The target was a cystatin domain-containing protein from Cyprinidae, the carp family. Its binding site ran from an N-terminal loop across a helix to neighbouring strands and loops, mixing hydrophobic patches with acidic side chains.

Target sequence: MSHWSPVKPVTSKVENICSEMKPQVQEKANAQFDVYVPIDFISTNEHGVNYTYVVKVDVGGDKCVHAKIFEAGGGKLILQDILYPKTTNENLVPF

Starting nanobody sequence: EVQLVESGGGLVQTGDSLRLSCAASGSISSLGNTAWFRQAPGKQRELVARVFEDGSTSYADFAKVRFTISRDTAKQTVYLQMSSLRPEDTAVYYCAVYYSGRLYWGQGTQVTVSS

Residues are numbered sequentially along each chain, without an antibody scheme. Every structure and change in binding described here was computed, and none was measured.

At the start, the binder's Asn33 in CDR1 hydrogen-bonded to the target's N-terminal loop. Arg50 and Phe52 in CDR2 met the helix, while Tyr98 and Leu103 in CDR3 rested on target Ile39. From the framework, Phe37 touched target Val37 and Arg45 paired with target Asp58. Each candidate was built from, and compared with, the best design so far, called the reference.

## Candidate 1

The variant combining Arg50 to Glu and Phe52 to Ile was predicted to be strongly affinity-lowering. In the reference, Arg50 formed a salt bridge with target Glu15 and a hydrogen bond to the backbone of target Pro38, while Phe52 lay against target Val10, Thr11, Ser12 and Glu15. The variant had no reliable binding pose. Placing an acid beside Glu15 plausibly caused repulsion, although the two edits could not be separated.

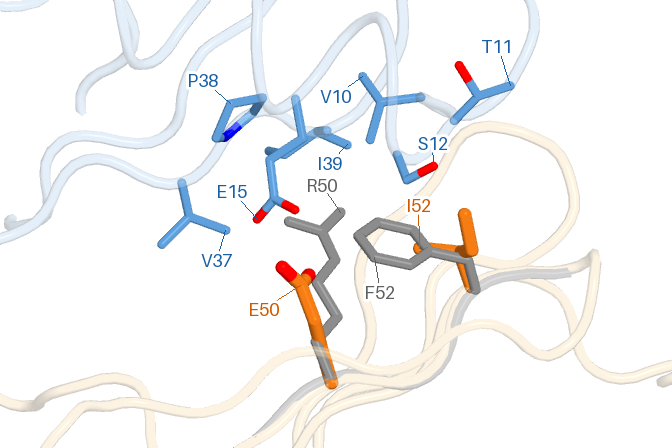
Arg50 to Glu and Phe52 to Ile, overlaid on the reference pose, with old side chains gray, new ones orange and target residues, including Glu15 and Pro38, blue. Only one of the repeated predictions is pictured each time, with dashes for its possible hydrogen bonds; the text counts only contacts that most of the models share.

## Candidate 2

With Phe52 to Tyr and Tyr98 to Gly, predicted target engagement was reduced relative to the reference. Tyr52 kept the old ring's contacts and added a hydrogen bond to target Glu15. Tyr98 had covered target Pro9, Ile39 and Asp40 and hydrogen-bonded to Asp40, whereas glycine only grazed Ile39. Nearby contacts shifted too, with binder Asn33 trading the backbone of target Val10 for that of Ile39. Losing the Tyr98 side chain was the likelier cause.

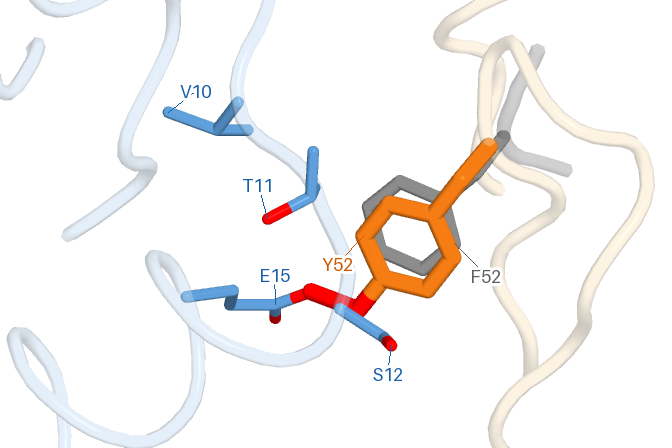
Phe52 to Tyr beside target Val10, Thr11, Ser12 and Glu15.

## Candidate 3

Where Arg50 to Met and Tyr98 to Phe were made, modelled affinity fell sharply, and the binder could not be placed with confidence. Both edits kept bulk but removed polar groups: the charge that had paired with target Glu15 and the hydroxyl suited to bonding with target Asp40. Either loss could have mattered.

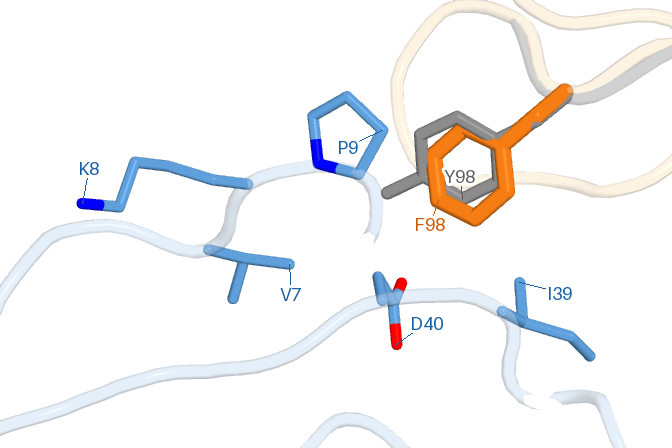
Tyr98 to Phe, overlaid on the reference pose, near target Pro9, Ile39 and Asp40.

## Candidate 4

The variant with Arg50 to Tyr and Phe52 to Lys was computed to be strongly affinity-lowering. No dependable pose emerged. Tyrosine could not reproduce the salt bridge to target Glu15, and lysine put a flexible, charged chain where a flat ring had rested, so both were possible culprits.

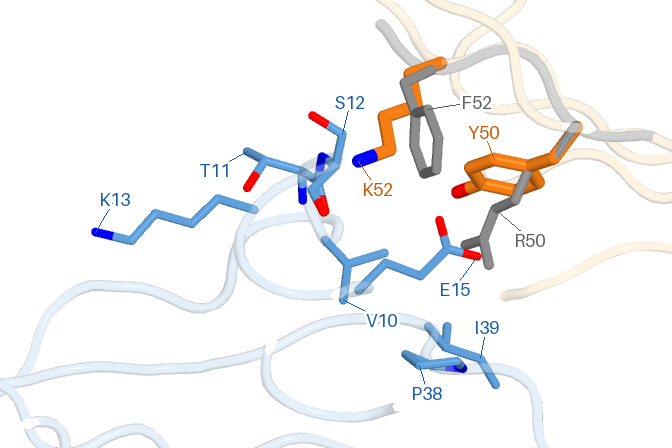
Arg50 to Tyr and Phe52 to Lys, overlaid on the reference pose, near target Ser12, Glu15 and Pro38.

## Candidate 5

Arg50 to Leu alone greatly reduced predicted engagement relative to the reference, leaving the binding geometry uncertain. Leucine's side chain could bond to neither target Glu15 nor the Pro38 backbone. This isolated edit suggested that a purely hydrophobic side chain was insufficient at position 50.

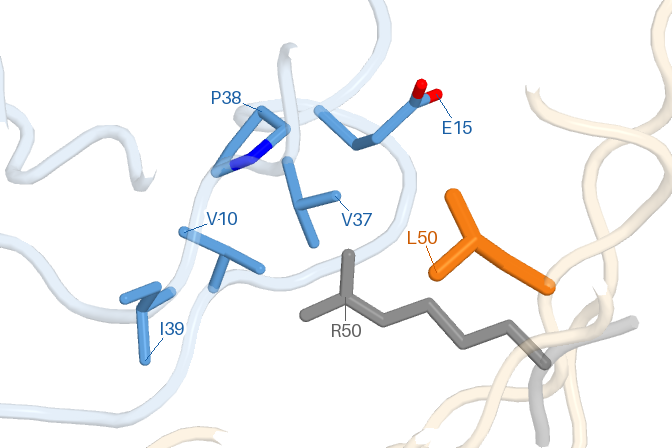
Arg50 to Leu near target Glu15, Val37 and Pro38.

## Candidate 6

Where Phe52 to Ser was made, the binder's expected affinity dropped steeply, and no convincing complex was obtained. Serine was probably too small and polar to replace a ring that had spanned target Val10, Thr11, Ser12 and Glu15. Even polar residues offer carbon surfaces that a hydrophobic partner can shield from water.

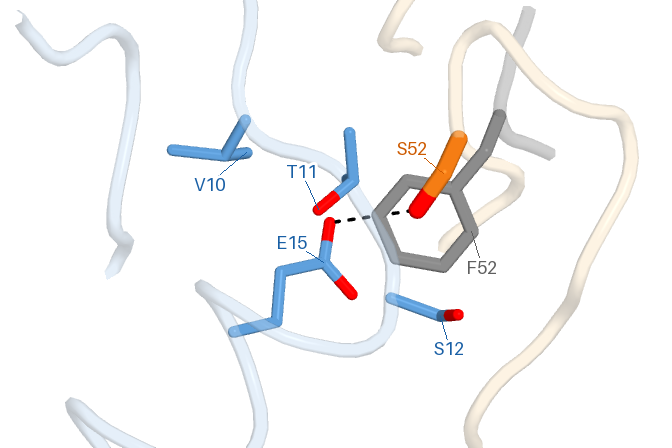
Phe52 to Ser beside target Val10, Thr11, Ser12 and Glu15.

## Candidate 7

Variant Asn33 to Lys was predicted to be severely affinity-lowering. The short asparagine had hydrogen-bonded to the backbone of target Val10, a contact sensitive to distance and angle. Lysine may have been too long for that space, though there was no trustworthy pose to confirm it.

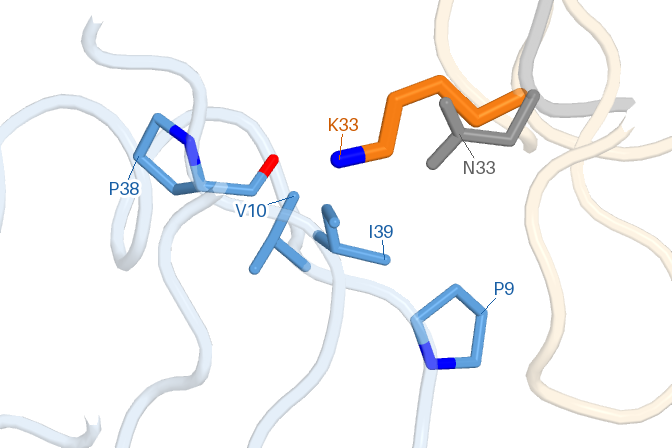
Asn33 to Lys, overlaid on the reference pose, near target Pro9, Val10, Pro38 and Ile39.

## Candidate 8

After Glu53 to Ala, computed engagement was comparable to the reference. This CDR2 glutamate had only brushed target Pro9, and alanine made no lasting contact, suggesting that the acid contributed little. The starting design remained the reference.

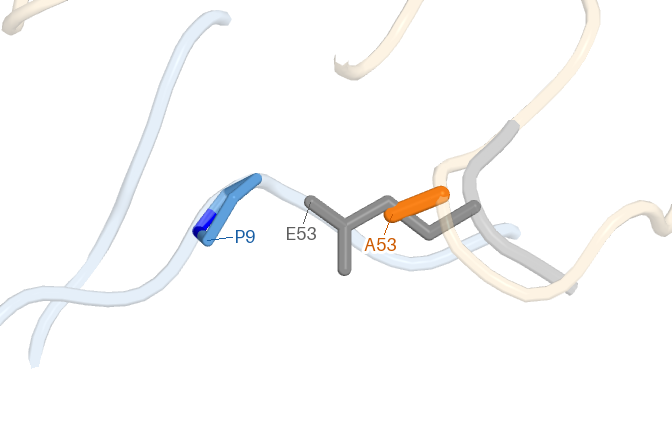
Glu53 to Ala near target Pro9.

## Candidate 9

Where Phe52 to Thr was made, predicted affinity fell far below the reference, with no credible pose. Like serine, threonine was small and polar, and it probably left bare much of the surface that the ring had covered between the target's loop and helix.

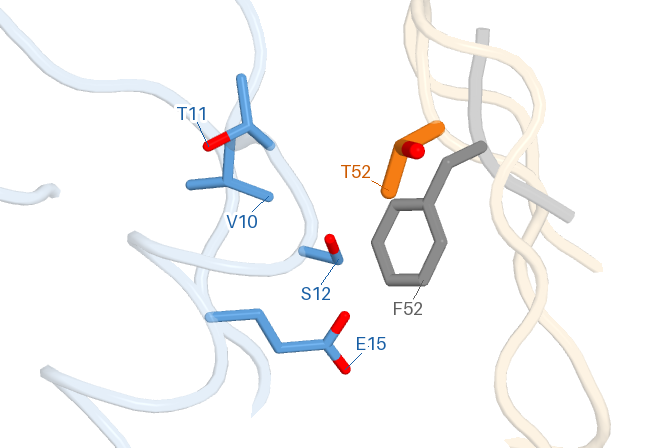
Phe52 to Thr beside target Val10, Thr11, Ser12 and Glu15.

## Candidate 10

Variant Glu53 to Leu was modelled as affinity-enhancing and became the reference. Glutamate had skimmed target Pro9, and leucine held no consistent target contact in this candidate, so the contacts did not explain the gain. Since alanine had also removed the charge without benefit, leucine's larger hydrophobic surface may have mattered.

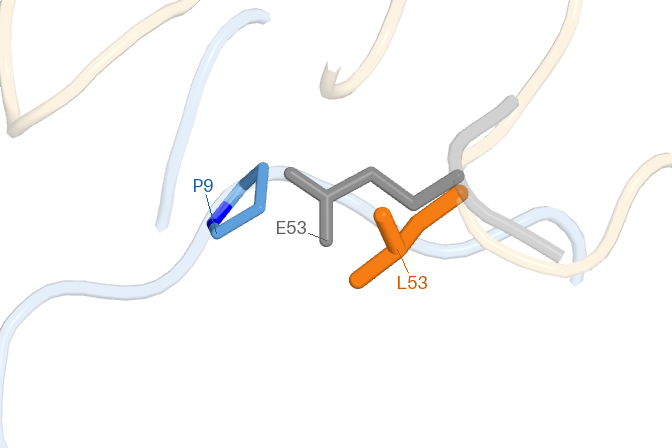
Glu53 to Leu near target Pro9.

## Candidate 11

With Phe52 to Trp and Ser58 to Tyr, predicted engagement was greatly reduced relative to the reference. Phe52 had fitted against the target's loop and helix, while Ser58 had scarcely reached target Glu15. Enlarging both CDR2 residues may have crowded the helix, but the pose was unresolved and neither edit was tested alone.

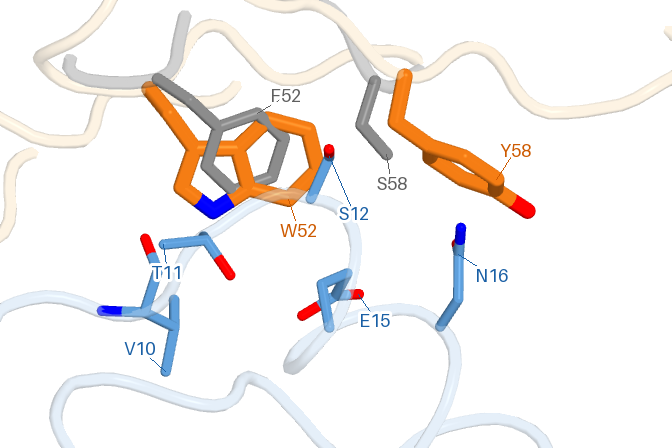
Phe52 to Trp and Ser58 to Tyr near target Ser12, Glu15 and Asn16.

## Candidate 12

Where Phe52 to Leu was made, modelled affinity was about preserved. Leucine still lay against target Thr11 and Ser12 but gave up Val10 and Glu15. In possible compensation, binder Asp54 gained a hydrogen bond to target Ser12, and binder Arg45 regained its salt bridge to target Asp58. A sizeable hydrophobic side chain apparently sufficed without being aromatic. The reference kept Phe52.

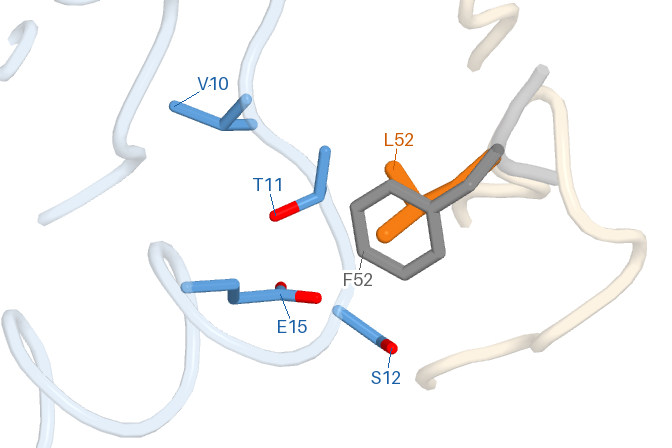
Phe52 to Leu beside target Val10, Thr11, Ser12 and Glu15.

## Candidate 13

The variant pairing Ser58 to Arg with Gly101 to Trp was predicted to be affinity-enhancing, and both edits were carried forward. Whereas serine had hardly touched target Glu15, Arg58 lay along it, formed a salt bridge with it and hydrogen-bonded to target Asn16.

In CDR3, Gly101 had lacked a stable contact. Trp101 covered target Val7, and its backbone hydrogen-bonded to target Lys56. Binder Leu103 also settled onto target Val37 and Ile39, and binder Gln44 bonded to target Asp34. Charge pairing and hydrophobic burial were both plausible contributors, in unknown proportions.

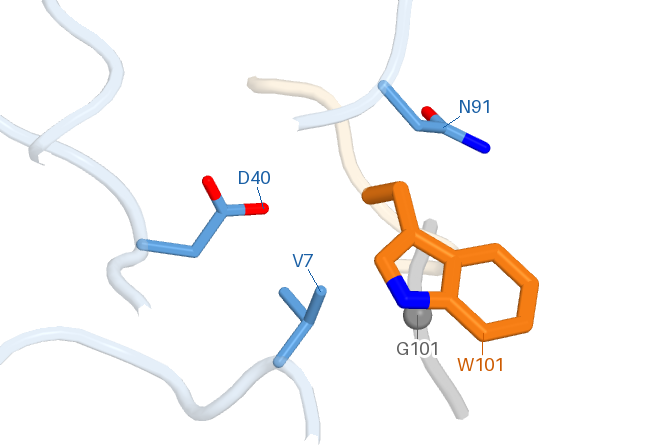
Gly101 to Trp near target Val7, Asp40 and Asn91.

## Candidate 14

Thr34 to Ser improved computed engagement relative to the reference and was kept. Neither side chain at this CDR1 position made persistent contact with the target, so the contacts offered no explanation. Removing a methyl group may have acted indirectly through the binder's own shape.

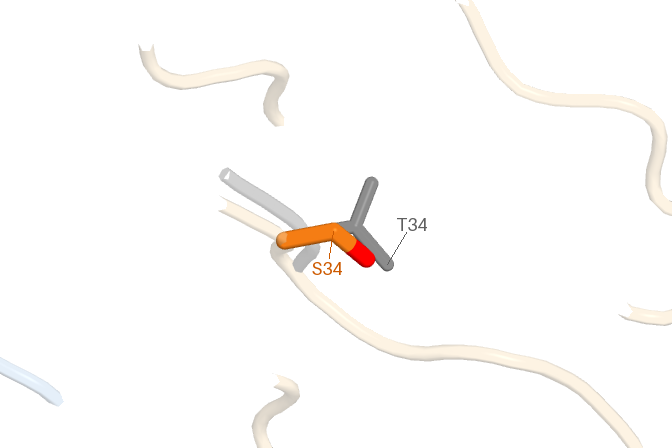
Thr34 to Ser, with no target residue close enough to be drawn.

## Candidate 15

Where Tyr98 to Ser and Leu103 to Ile were made, predicted affinity dropped heavily. Ile103 kept leucine's contacts with target Val37, Ile39 and Asp58. Ser98, however, only grazed Ile39, losing the ring's packing and its hydrogen bond to target Asp40. Together with the earlier glycine variant, this pointed to a need for a large side chain at position 98, although neither candidate isolated it.

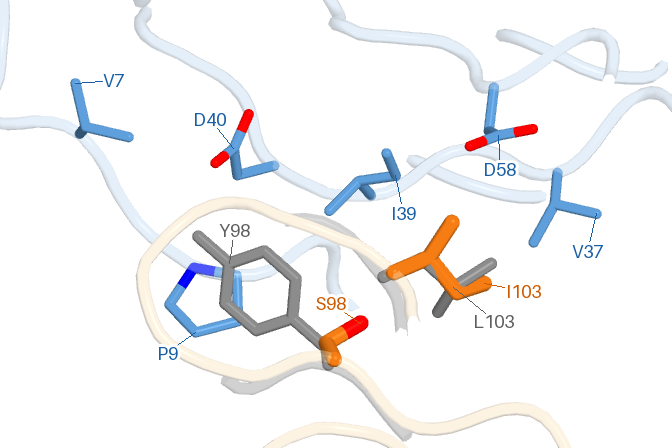
Leu103 to Ile and Tyr98 to Ser near target Pro9, Val37, Ile39, Asp40 and Asp58.

## Candidate 16

The variant with Arg50 to Trp and Ser56 to Asp was computed to be affinity-enhancing and became the reference. Arginine's salt bridge to target Glu15 and its bond to the Pro38 backbone were lost, but Trp50 hydrogen-bonded to Glu15 and pressed against both Glu15 and target Val37. Position 56 only brushed target Ser12 before and after.

Elsewhere, binder Gln44 exchanged its bond to target Asp34 for bonds to Lys22 and the Phe33 backbone. Binder Arg45 gained a backbone-to-backbone bond with Asp34, and binder Arg58 lost its packing against Glu15 while keeping the salt bridge. That bridge, absent when position 50 was edited earlier, may have freed the position to trade charge for a broad ring that could still donate a hydrogen bond. A contribution from Asp56 could not be excluded.

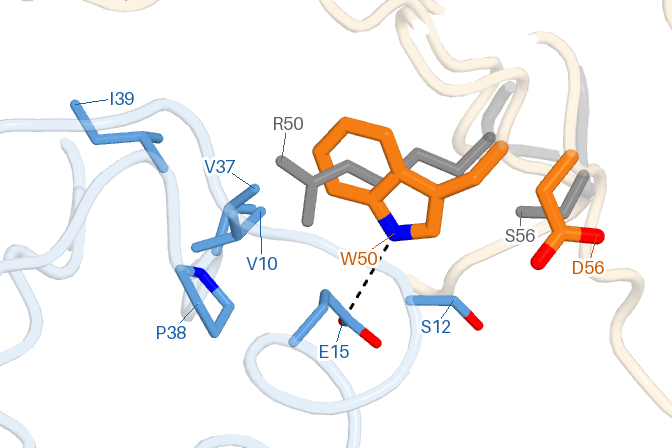
Arg50 to Trp and Ser56 to Asp near target Ser12, Glu15, Val37 and Pro38.

## What the predictions favored

The best design overall was candidate 16, predicted to bind far better than the start. It carried Thr34 to Ser, Arg50 to Trp, Glu53 to Leu, Ser56 to Asp, Ser58 to Arg and Gly101 to Trp, and its interface was modelled with confidence.

Final sequence: EVQLVESGGGLVQTGDSLRLSCAASGSISSLGNSAWFRQAPGKQRELVAWVFLDGDTRYADFAKVRFTISRDTAKQTVYLQMSSLRPEDTAVYYCAVYYSWRLYWGQGTQVTVSS

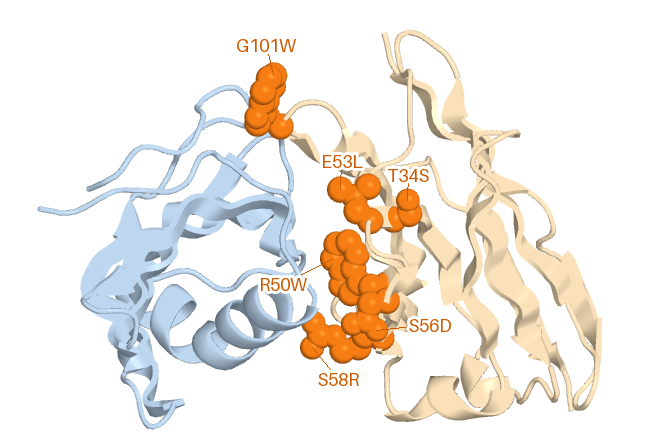
The final complex, with the target pale blue, the binder pale orange and side chains that differ from the start as orange spheres.

At the target's helix, the predictions favored a positive partner for Glu15, supplied first by binder Arg50 and finally by Arg58. Position 50 suited a large hydrogen-bond donor, either arginine or, with Arg58 present, tryptophan. Position 52 called for a substantial hydrophobic side chain, phenylalanine or leucine.

Along the target's N-terminal loop and strands, they favored binder Asn33 bonding to the Val10 backbone, and Tyr98 covering Pro9 and Ile39 while bonding to Asp40. Hydrophobic binder residues surrounded these: Trp101 on target Val7, Leu53 reaching target Pro9 in the final model, and Phe37, Leu103 and Trp105 around target Val37. Framework Gln44 and Arg45 added hydrogen bonds around target Phe33 and Asp34.

The clearest things to avoid were leucine at binder position 50 with no other partner for Glu15, small polar residues at 52 and lysine at 33. Paired edits also argued, less directly, against shrinking Tyr98, placing an acid at 50, or enlarging 52 and 58 together with aromatic side chains.